Changes to an antibody Fv against a Bacteroidota polyketide cyclase family protein

The target was a Bacteroidota protein annotated as polyketide cyclase / dehydrase and lipid transport, possibly a single domain of it.

Target sequence: MLQLDTVIELPVSSHEVWAELTDFSKYPSWNPLITSVSGNWQVGNTVTITQNGVDSLSEVLVVKPGKELRWGGRICSGWLFDGEHYFLLTQNGDGTTTVVHGEKFTGVLVPLMEAKLMKAAKSGLMAMNEAFSKRFS

Starting Fv, numbered sequentially along each chain: VH: EVQLQQSGAELVKAGASVKLSCPASGLPSYSYISHWVKQRPEQGLEWIGRINSSNGAAKFDPKFQGKATITADTSSNTAYLQLSSLTSEDTAVYYCARAYQIFLGYWGQGTTLTVSS VL: DIQMTQSSSSFSVSLGDRVTITCKATEDIFVFLAWYQQKPGSAPRLLISGAIYLETGVPSRFSGSGSGKDYTLSITSLQTEDVATYYCQQARKLPYTFGGGTKLEIK

Modelled complex:
Amino acid sequence: MLQLDTVIELPVSSHEVWAELTDFSKYPSWNPLITSVSGNWQVGNTVTITQNGVDSLSEVLVVKPGKELRWGGRICSGWLFDGEHYFLLTQNGDGTTTVVHGEKFTGVLVPLMEAKLMKAAKSGLMAMNEAFSKRFS
Amino acid sequence: EVQLQQSGAELVKAGASVKLSCPASGLPSYSYISHWVKQRPEQGLEWIGRINSSNGAAKFDPKFQGKATITADTSSNTAYLQLSSLTSEDTAVYYCARAYQIFLGYWGQGTTLTVSS
Amino acid sequence: DIQMTQSSSSFSVSLGDRVTITCKATEDIFVFLAWYQQKPGSAPRLLISGAIYLETGVPSRFSGSGSGKDYTLSITSLQTEDVATYYCQQARKLPYTFGGGTKLEIK
């Protein structure tokens, strides 16, 4: 298993962050990492996500308004290579929200790809974090 | 480019108050969190507190509660630190810093405060 | 409050050395760790964010590592411009706290 976590802090409430995060119709206009999101976002459903220009089917794993958004996707068979993408929101006492934005990779192929996965995931997460922060100007 | 140009050195009598300023320029439009950090001569860094300039909410280390007040003026992009009831323990360099993500990515040059008895 | 401890307050070092600076937290701080560099007479500079991510313009000879409570800053070929004091800082929980600093000195 390989897990990469990044963190940002936003100057608005977790409710406001959640509203922007889940407004998937706007992703093509601002998001450099995830350019399209479609489907019925209920836990257990399959949705379509375009990430790094690649369309994939993902399972909705967690939808907790103002707290957690998480989905999982397959590169190959799930036991060979899986990825999870997630956002964890924490409301702070001064009206700000801390967001942990991360990806987790599992499967027997992960050790062979570790350096490449670290580099690509780090770059993508940081790029989205910067663009997402700009949404709250 | 980002610049935090802190106000000049201050020499102030014990018991008085002082207000330090940190006008900023060149910051991204989403930079709303201003921090203040104290450094006594030959000592380490102490976090004083921060302000969310979008709503005016401030948070402080308990050690500075009642000593420090942090305010911001969004029209001038300036953060302020006010220190009251000054003592010799308040003699220090005071840095302002602006958040980059959650960490202190942009720093002013520091303002030296000297408290005389 | 989370306390941050840097066990060494200073190191005597030579140019070209590999230098390792440690930082220990009293609680798990996950990825909420930063390293700052402060040269004499100057403000601190953010060096590493999120425990491991080098900031723009930071030479690749610097690296960060660690997790949980234990964190390390490494310099793999010390140069004259690296002579400074280094601070760790946690941002997991208010109030934010700094380590006591580790000063590098030539010789």

All structures were predicted, and the binding outcomes were computed from their interfaces rather than measured.

The first mutant, H:Ile102 to Trp (H: and L: mark the binder's heavy and light chains), was classified by prediction as strongly affinity-reducing. In the starting design, the initial template, this CDR-H3 isoleucine lay against the target's strand residues Val7 and Glu9. With tryptophan the Fv could not be placed reliably, suggesting that the indole was too bulky for the site.

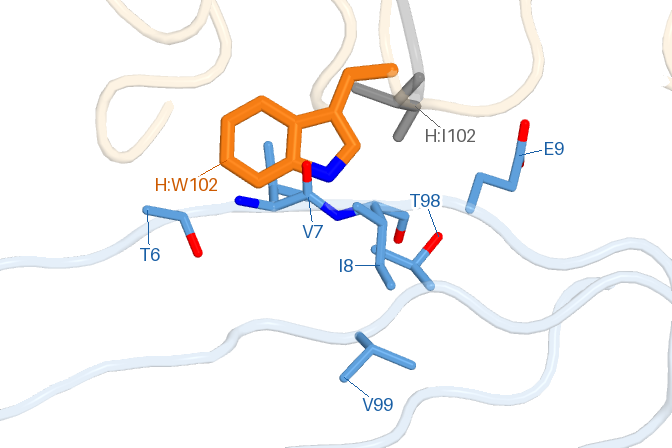
H:Ile102 to Trp, overlaid on the template's pose near target Val7, Ile8 and Glu9, with the old side chain gray, the new one orange and target residues blue. Throughout, dashed lines are the polar contacts of just the one model drawn; the description keeps to bonds found in a majority of the models.

With H:Gln101 changed to Ser, the binder's affinity was predicted to fall sharply. The glutamine, also in CDR-H3, had rested on target Ile8, and the mutant had no dependable binding mode. Serine is polar too, but was probably too short to reach the strand.

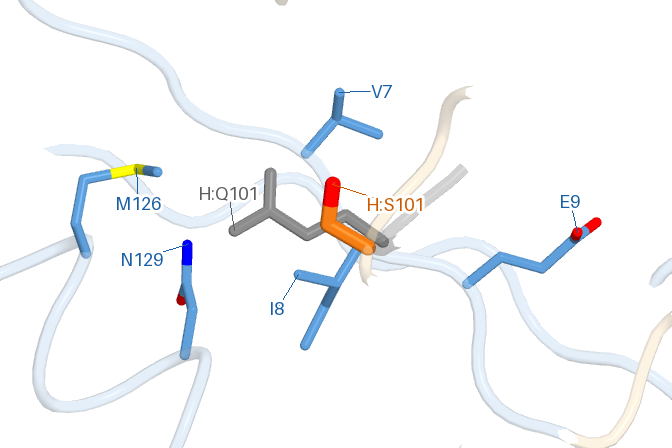
H:Gln101 to Ser, overlaid on the template's pose near target Ile8, Met126 and Asn129.

H:Ala57 to Val was a computed improvement and became the template. Both side chains at this CDR-H2 position touched Asp94 in a target loop, which the larger valine may have covered more fully. Elsewhere, H:Phe103 and L:Val31 lost contact with target Val7, and L:Tyr53 with target Thr6, so the contacts did not readily explain the gain.

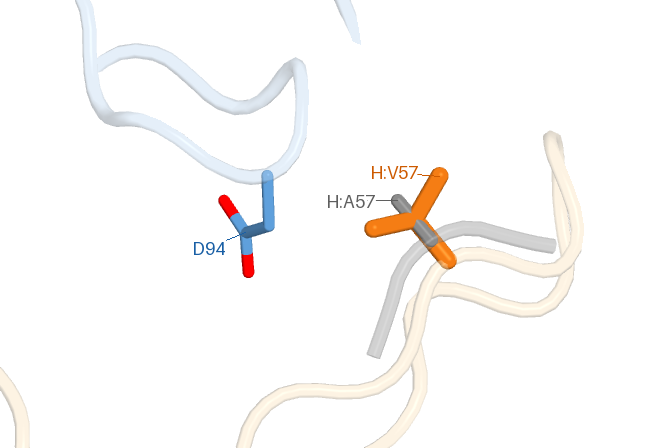
H:Ala57 to Val beside target Asp94.

The mutant combining H:Asn52 to Asp, L:Ile52 to Leu and L:Tyr53 to Ile was predicted to bind far more loosely than the template. H:Asn52 had hydrogen-bonded to the backbone of target Pro11 and touched Thr96. In CDR-L2, L:Tyr53 had bonded to the backbone of target Asp5 and lain against Asp5 and Lys122, while L:Ile52 had no consistent partner. No reliable complex emerged. A new negative charge near the target's acidic residues or the loss of the tyrosine could have been responsible.

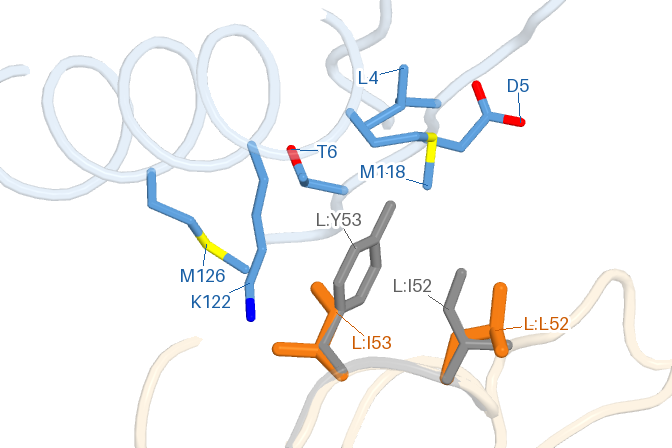
L:Tyr53 to Ile and L:Ile52 to Leu, overlaid on the template's pose near target Asp5, Thr6 and Lys122.

For H:Leu104 to Met, the computed classification was affinity-reducing. Neither side chain at this CDR-H3 position engaged the target consistently, and H:Phe103 regained its contact with target Val7. The contacts therefore left the decline unexplained.

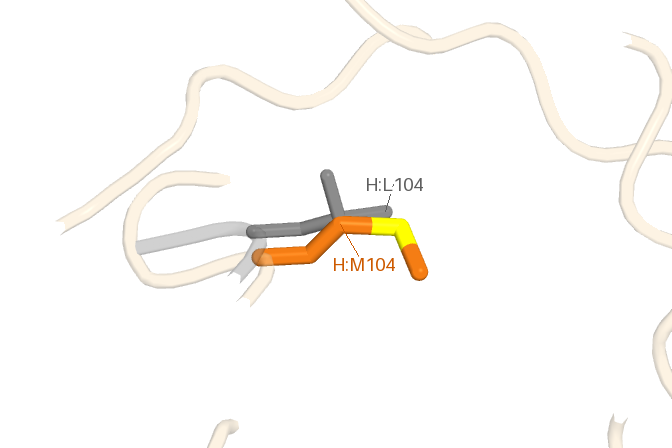
H:Leu104 to Met, with no target residue near enough to be drawn.

When the binder carried H:Ile33 to Ser, its expected affinity fell steeply. This CDR-H1 isoleucine had only grazed target Glu9 and Thr96, yet without it the Fv's placement became uncertain. Its branched hydrophobic side chain may have supported the surrounding binding loops in a way that serine could not.

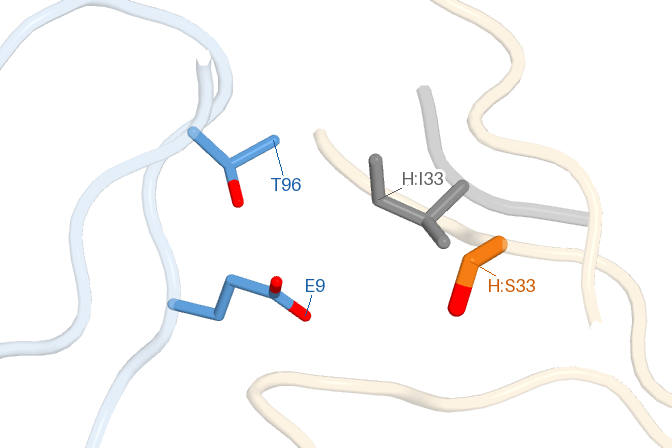
H:Ile33 to Ser near target Glu9 and Thr96.

Together, H:Tyr32 to Arg, H:Ile33 to Phe and L:Phe32 to Leu gave a large predicted regression from the template. H:Tyr32 had lain against target Pro11 and Ser137, H:Ile33 had sat close to target Glu9 and Thr96, and L:Phe32 in CDR-L1 had covered the target's strand residues Val7, Thr98 and Val100. The mutant did not dock convincingly. Lost aromatic packing and crowding at H:33 were both plausible causes, but could not be separated.

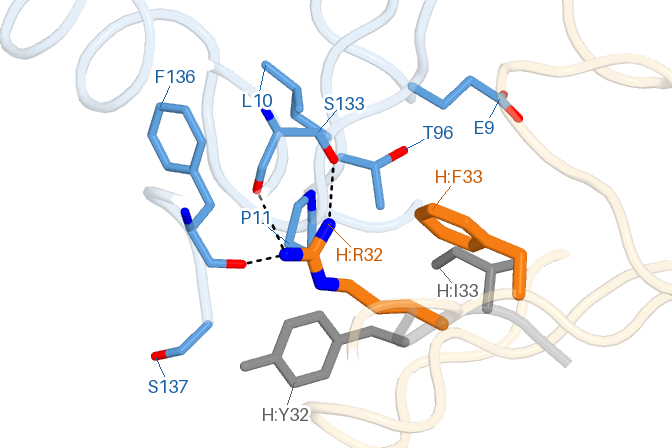
H:Tyr32 to Arg and H:Ile33 to Phe near target Glu9, Pro11, Thr96 and Ser137.

As for H:Ile102 to Pro, modelled binding was much looser. The isoleucine's packing against target Val7 and Glu9 gave way to an ill-defined complex. Proline restricts the backbone and lacks an amide hydrogen, so it may have distorted CDR-H3 where the loop met the strand.

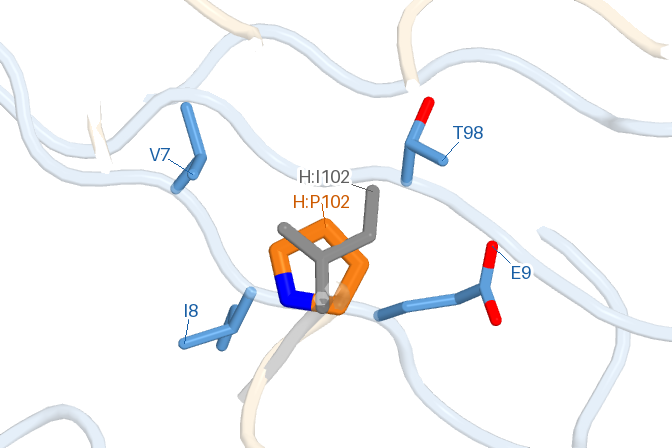
H:Ile102 to Pro near target Val7, Ile8, Glu9 and Thr98.

The mutant with H:Tyr30 to Leu, H:Asn55 to Gln and L:Phe32 to Trp was predicted to be strongly affinity-reducing. H:Tyr30 had hydrogen-bonded to target Glu130 and lain along Glu130, Ser133 and Lys134. H:Asn55 had bonded to the backbone of target Asp94, and L:Phe32 had covered the target's Val7 patch. No trustworthy arrangement replaced these contacts. Leucine lacks the hydroxyl, glutamine moves the amide outward and tryptophan needs more room, and any of these could have mattered.

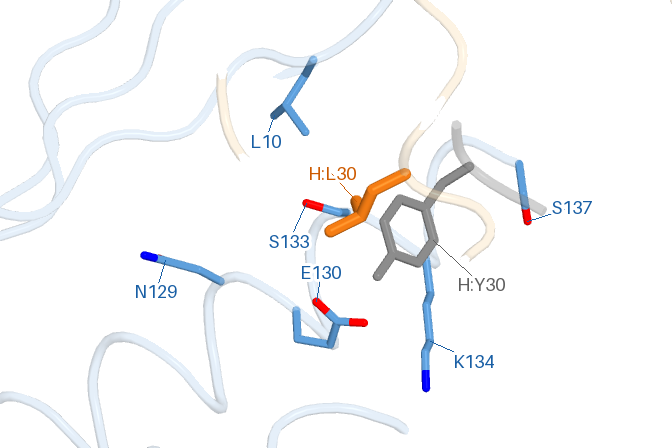
H:Tyr30 to Leu, overlaid on the template's pose near target Glu130, Ser133 and Lys134.

With H:Arg50 to Tyr, H:Asn52 to Leu and L:Tyr96 to Leu, affinity was expected to drop far below the template's. H:Arg50 in CDR-H2 had formed salt bridges with target Glu9 and Asp94 and a hydrogen bond with Thr96. H:Asn52 had bonded to the backbone of target Pro11, whereas L:Tyr96 in CDR-L3 had merely brushed target Glu9. The mutant found no clear orientation, plausibly because the polar network of CDR-H2 was dismantled, although no change was tested alone.

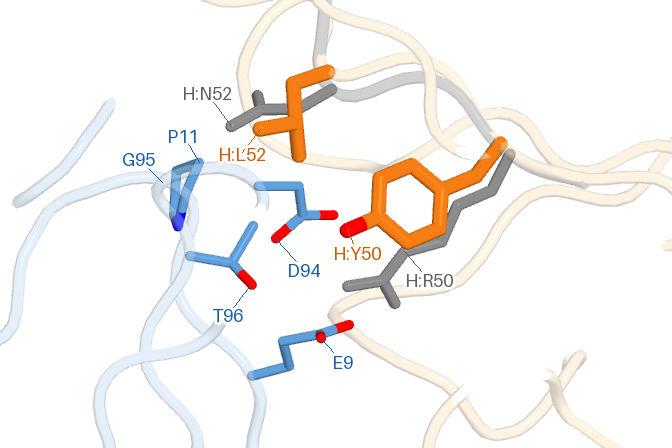
H:Arg50 to Tyr and H:Asn52 to Leu, overlaid on the template's pose near target Glu9, Pro11, Asp94 and Thr96.

The combination of H:Arg50 to Glu, H:Ser54 to Arg and L:Tyr53 to Gln was a large computed step back. It put a negative charge where arginine had paired with target Glu9 and Asp94, enlarged a serine that had bonded to the backbone of target Pro11, and removed the ring lying against target Asp5 and Lys122. The complex could not be modelled with confidence. Charge repulsion was a likely contributor, though its share was unknown.

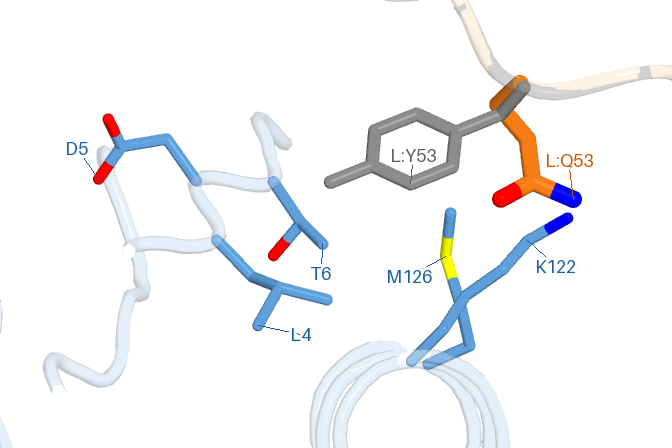
L:Tyr53 to Gln, overlaid on the template's pose near target Asp5, Lys122 and Met126.

In the case of H:Ser31 to Arg, the Fv was predicted to bind far more tightly, and this mutant became the template. The CDR-H1 serine had made no lasting contact. Arginine lay against target Pro11, Val12 and Phe136, formed a salt bridge with Glu16 and hydrogen-bonded to the Phe136 backbone. Its long aliphatic stem and charged tip apparently suited a hydrophobic patch bordered by an acidic residue. Nearby, H:Pro28 gained contact with target Ser137, and H:Ile33 settled onto target Glu9 and Pro11. In exchange, H:Ser29 lost its hydrogen bond to target Ser137, and H:Tyr30 lost its bond to target Glu130 and its contact with Ser133.

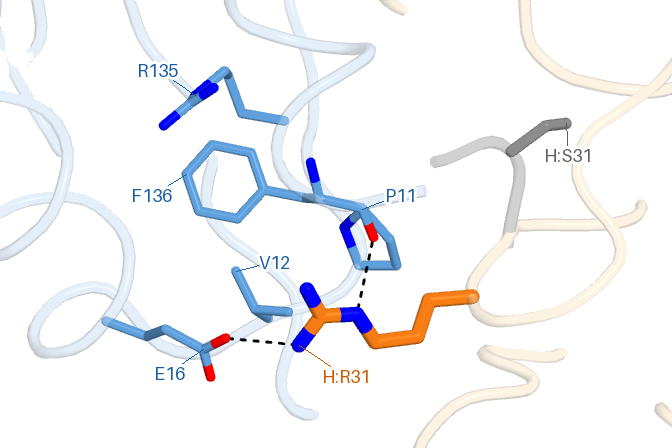
H:Ser31 to Arg, with the earlier binder overlaid on the new pose near target Pro11, Val12, Glu16 and Phe136.

H:Ile102 to His was classified as roughly neutral for predicted affinity, and the template was kept. Like isoleucine in this template, histidine lay along target Val7, Ile8 and Glu9, and it added a hydrogen bond to Glu9. The cost of partly burying a polar ring may have offset that bond.

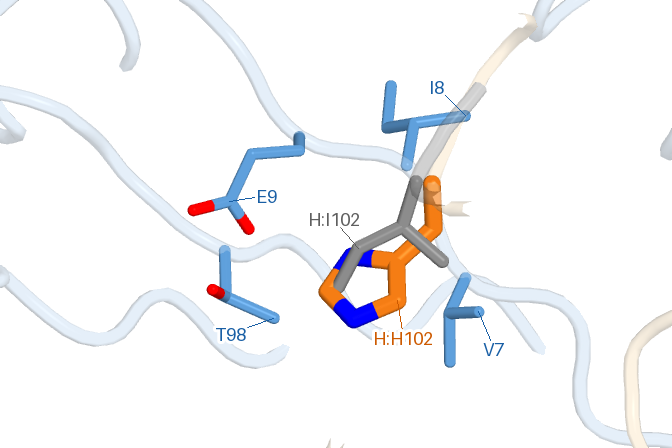
H:Ile102 to His near target Val7, Ile8, Glu9 and Thr98.

When the binder carried H:Tyr30 to Lys, H:Tyr100 to Arg and H:Ile102 to His, its predicted affinity rose, and all three changes were kept. H:Tyr30 had touched target Ser137, whereas lysine had no stable partner. H:Arg100, like the tyrosine before it, only skimmed target Glu130, and H:His102 again packed along the strand and bonded to target Glu9. The unchanged H:Gln101 gained packing with target Asn129 and hydrogen bonds to Asn129 and the Met126 backbone. Because histidine alone had been neutral, the gain probably required one or both of the other changes, perhaps through attraction to the acidic surface or a small shift of CDR-H3.

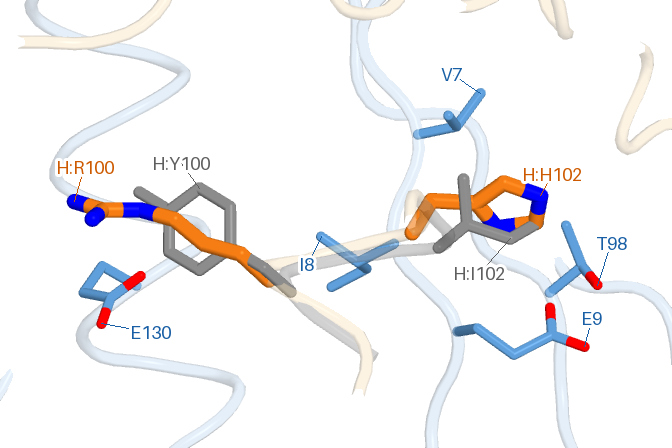
H:Ile102 to His and H:Tyr100 to Arg near target Val7, Ile8, Glu9 and Glu130.

This last mutant was the best design, with a confidently modelled interface and far better predicted binding than the start. It carried H:Tyr30 to Lys, H:Ser31 to Arg, H:Ala57 to Val, H:Tyr100 to Arg and H:Ile102 to His, with the light chain unchanged.

Final Fv: VH: EVQLQQSGAELVKAGASVKLSCPASGLPSKRYISHWVKQRPEQGLEWIGRINSSNGVAKFDPKFQGKATITADTSSNTAYLQLSSLTSEDTAVYYCARARQHFLGYWGQGTTLTVSS VL: DIQMTQSSSSFSVSLGDRVTITCKATEDIFVFLAWYQQKPGSAPRLLISGAIYLETGVPSRFSGSGSGKDYTLSITSLQTEDVATYYCQQARKLPYTFGGGTKLEIK

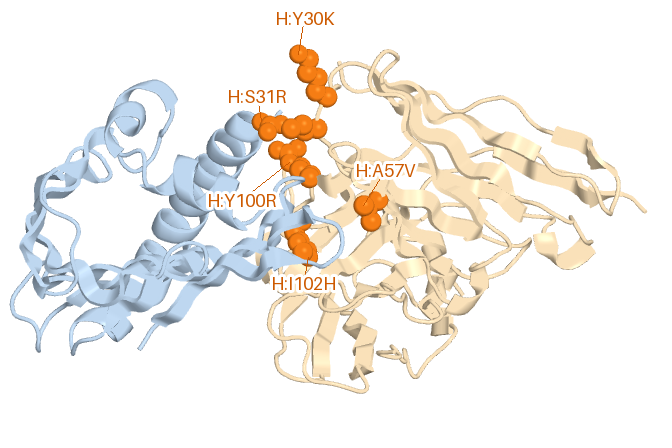
The whole final complex, with the target pale blue, the binder pale orange and side chains that differ from the start as orange spheres.

Overall, the predictions favored a binder that covered the target's strand from Asp5 to Glu9 and met the nearby acidic residues with positive charge. Arginine at H:31, reaching target Glu16 and Phe136, gave the clearest gain, while arginine at H:50 paired with target Glu9 and Asp94. Small polar side chains at H:52, H:54 and H:55 bonded to the target's loop backbones, and valine was preferred to alanine at H:57. Along the strand, the favored residues were isoleucine at H:33, glutamine at H:101 and isoleucine or histidine at H:102, with aromatic rings at H:103, L:30, L:32 and L:53 supplying further packing. Basic residues at H:30 and H:100 were supported only as part of a combination.

The predictions disfavored tryptophan or proline at H:102, shortening H:33 or H:101 to serine, and methionine at H:104. Every combination that replaced H:Arg50, H:Asn52, L:Phe32 or L:Tyr53 also had much weaker predicted binding, which argued for retaining these residues, although their individual contributions were not isolated.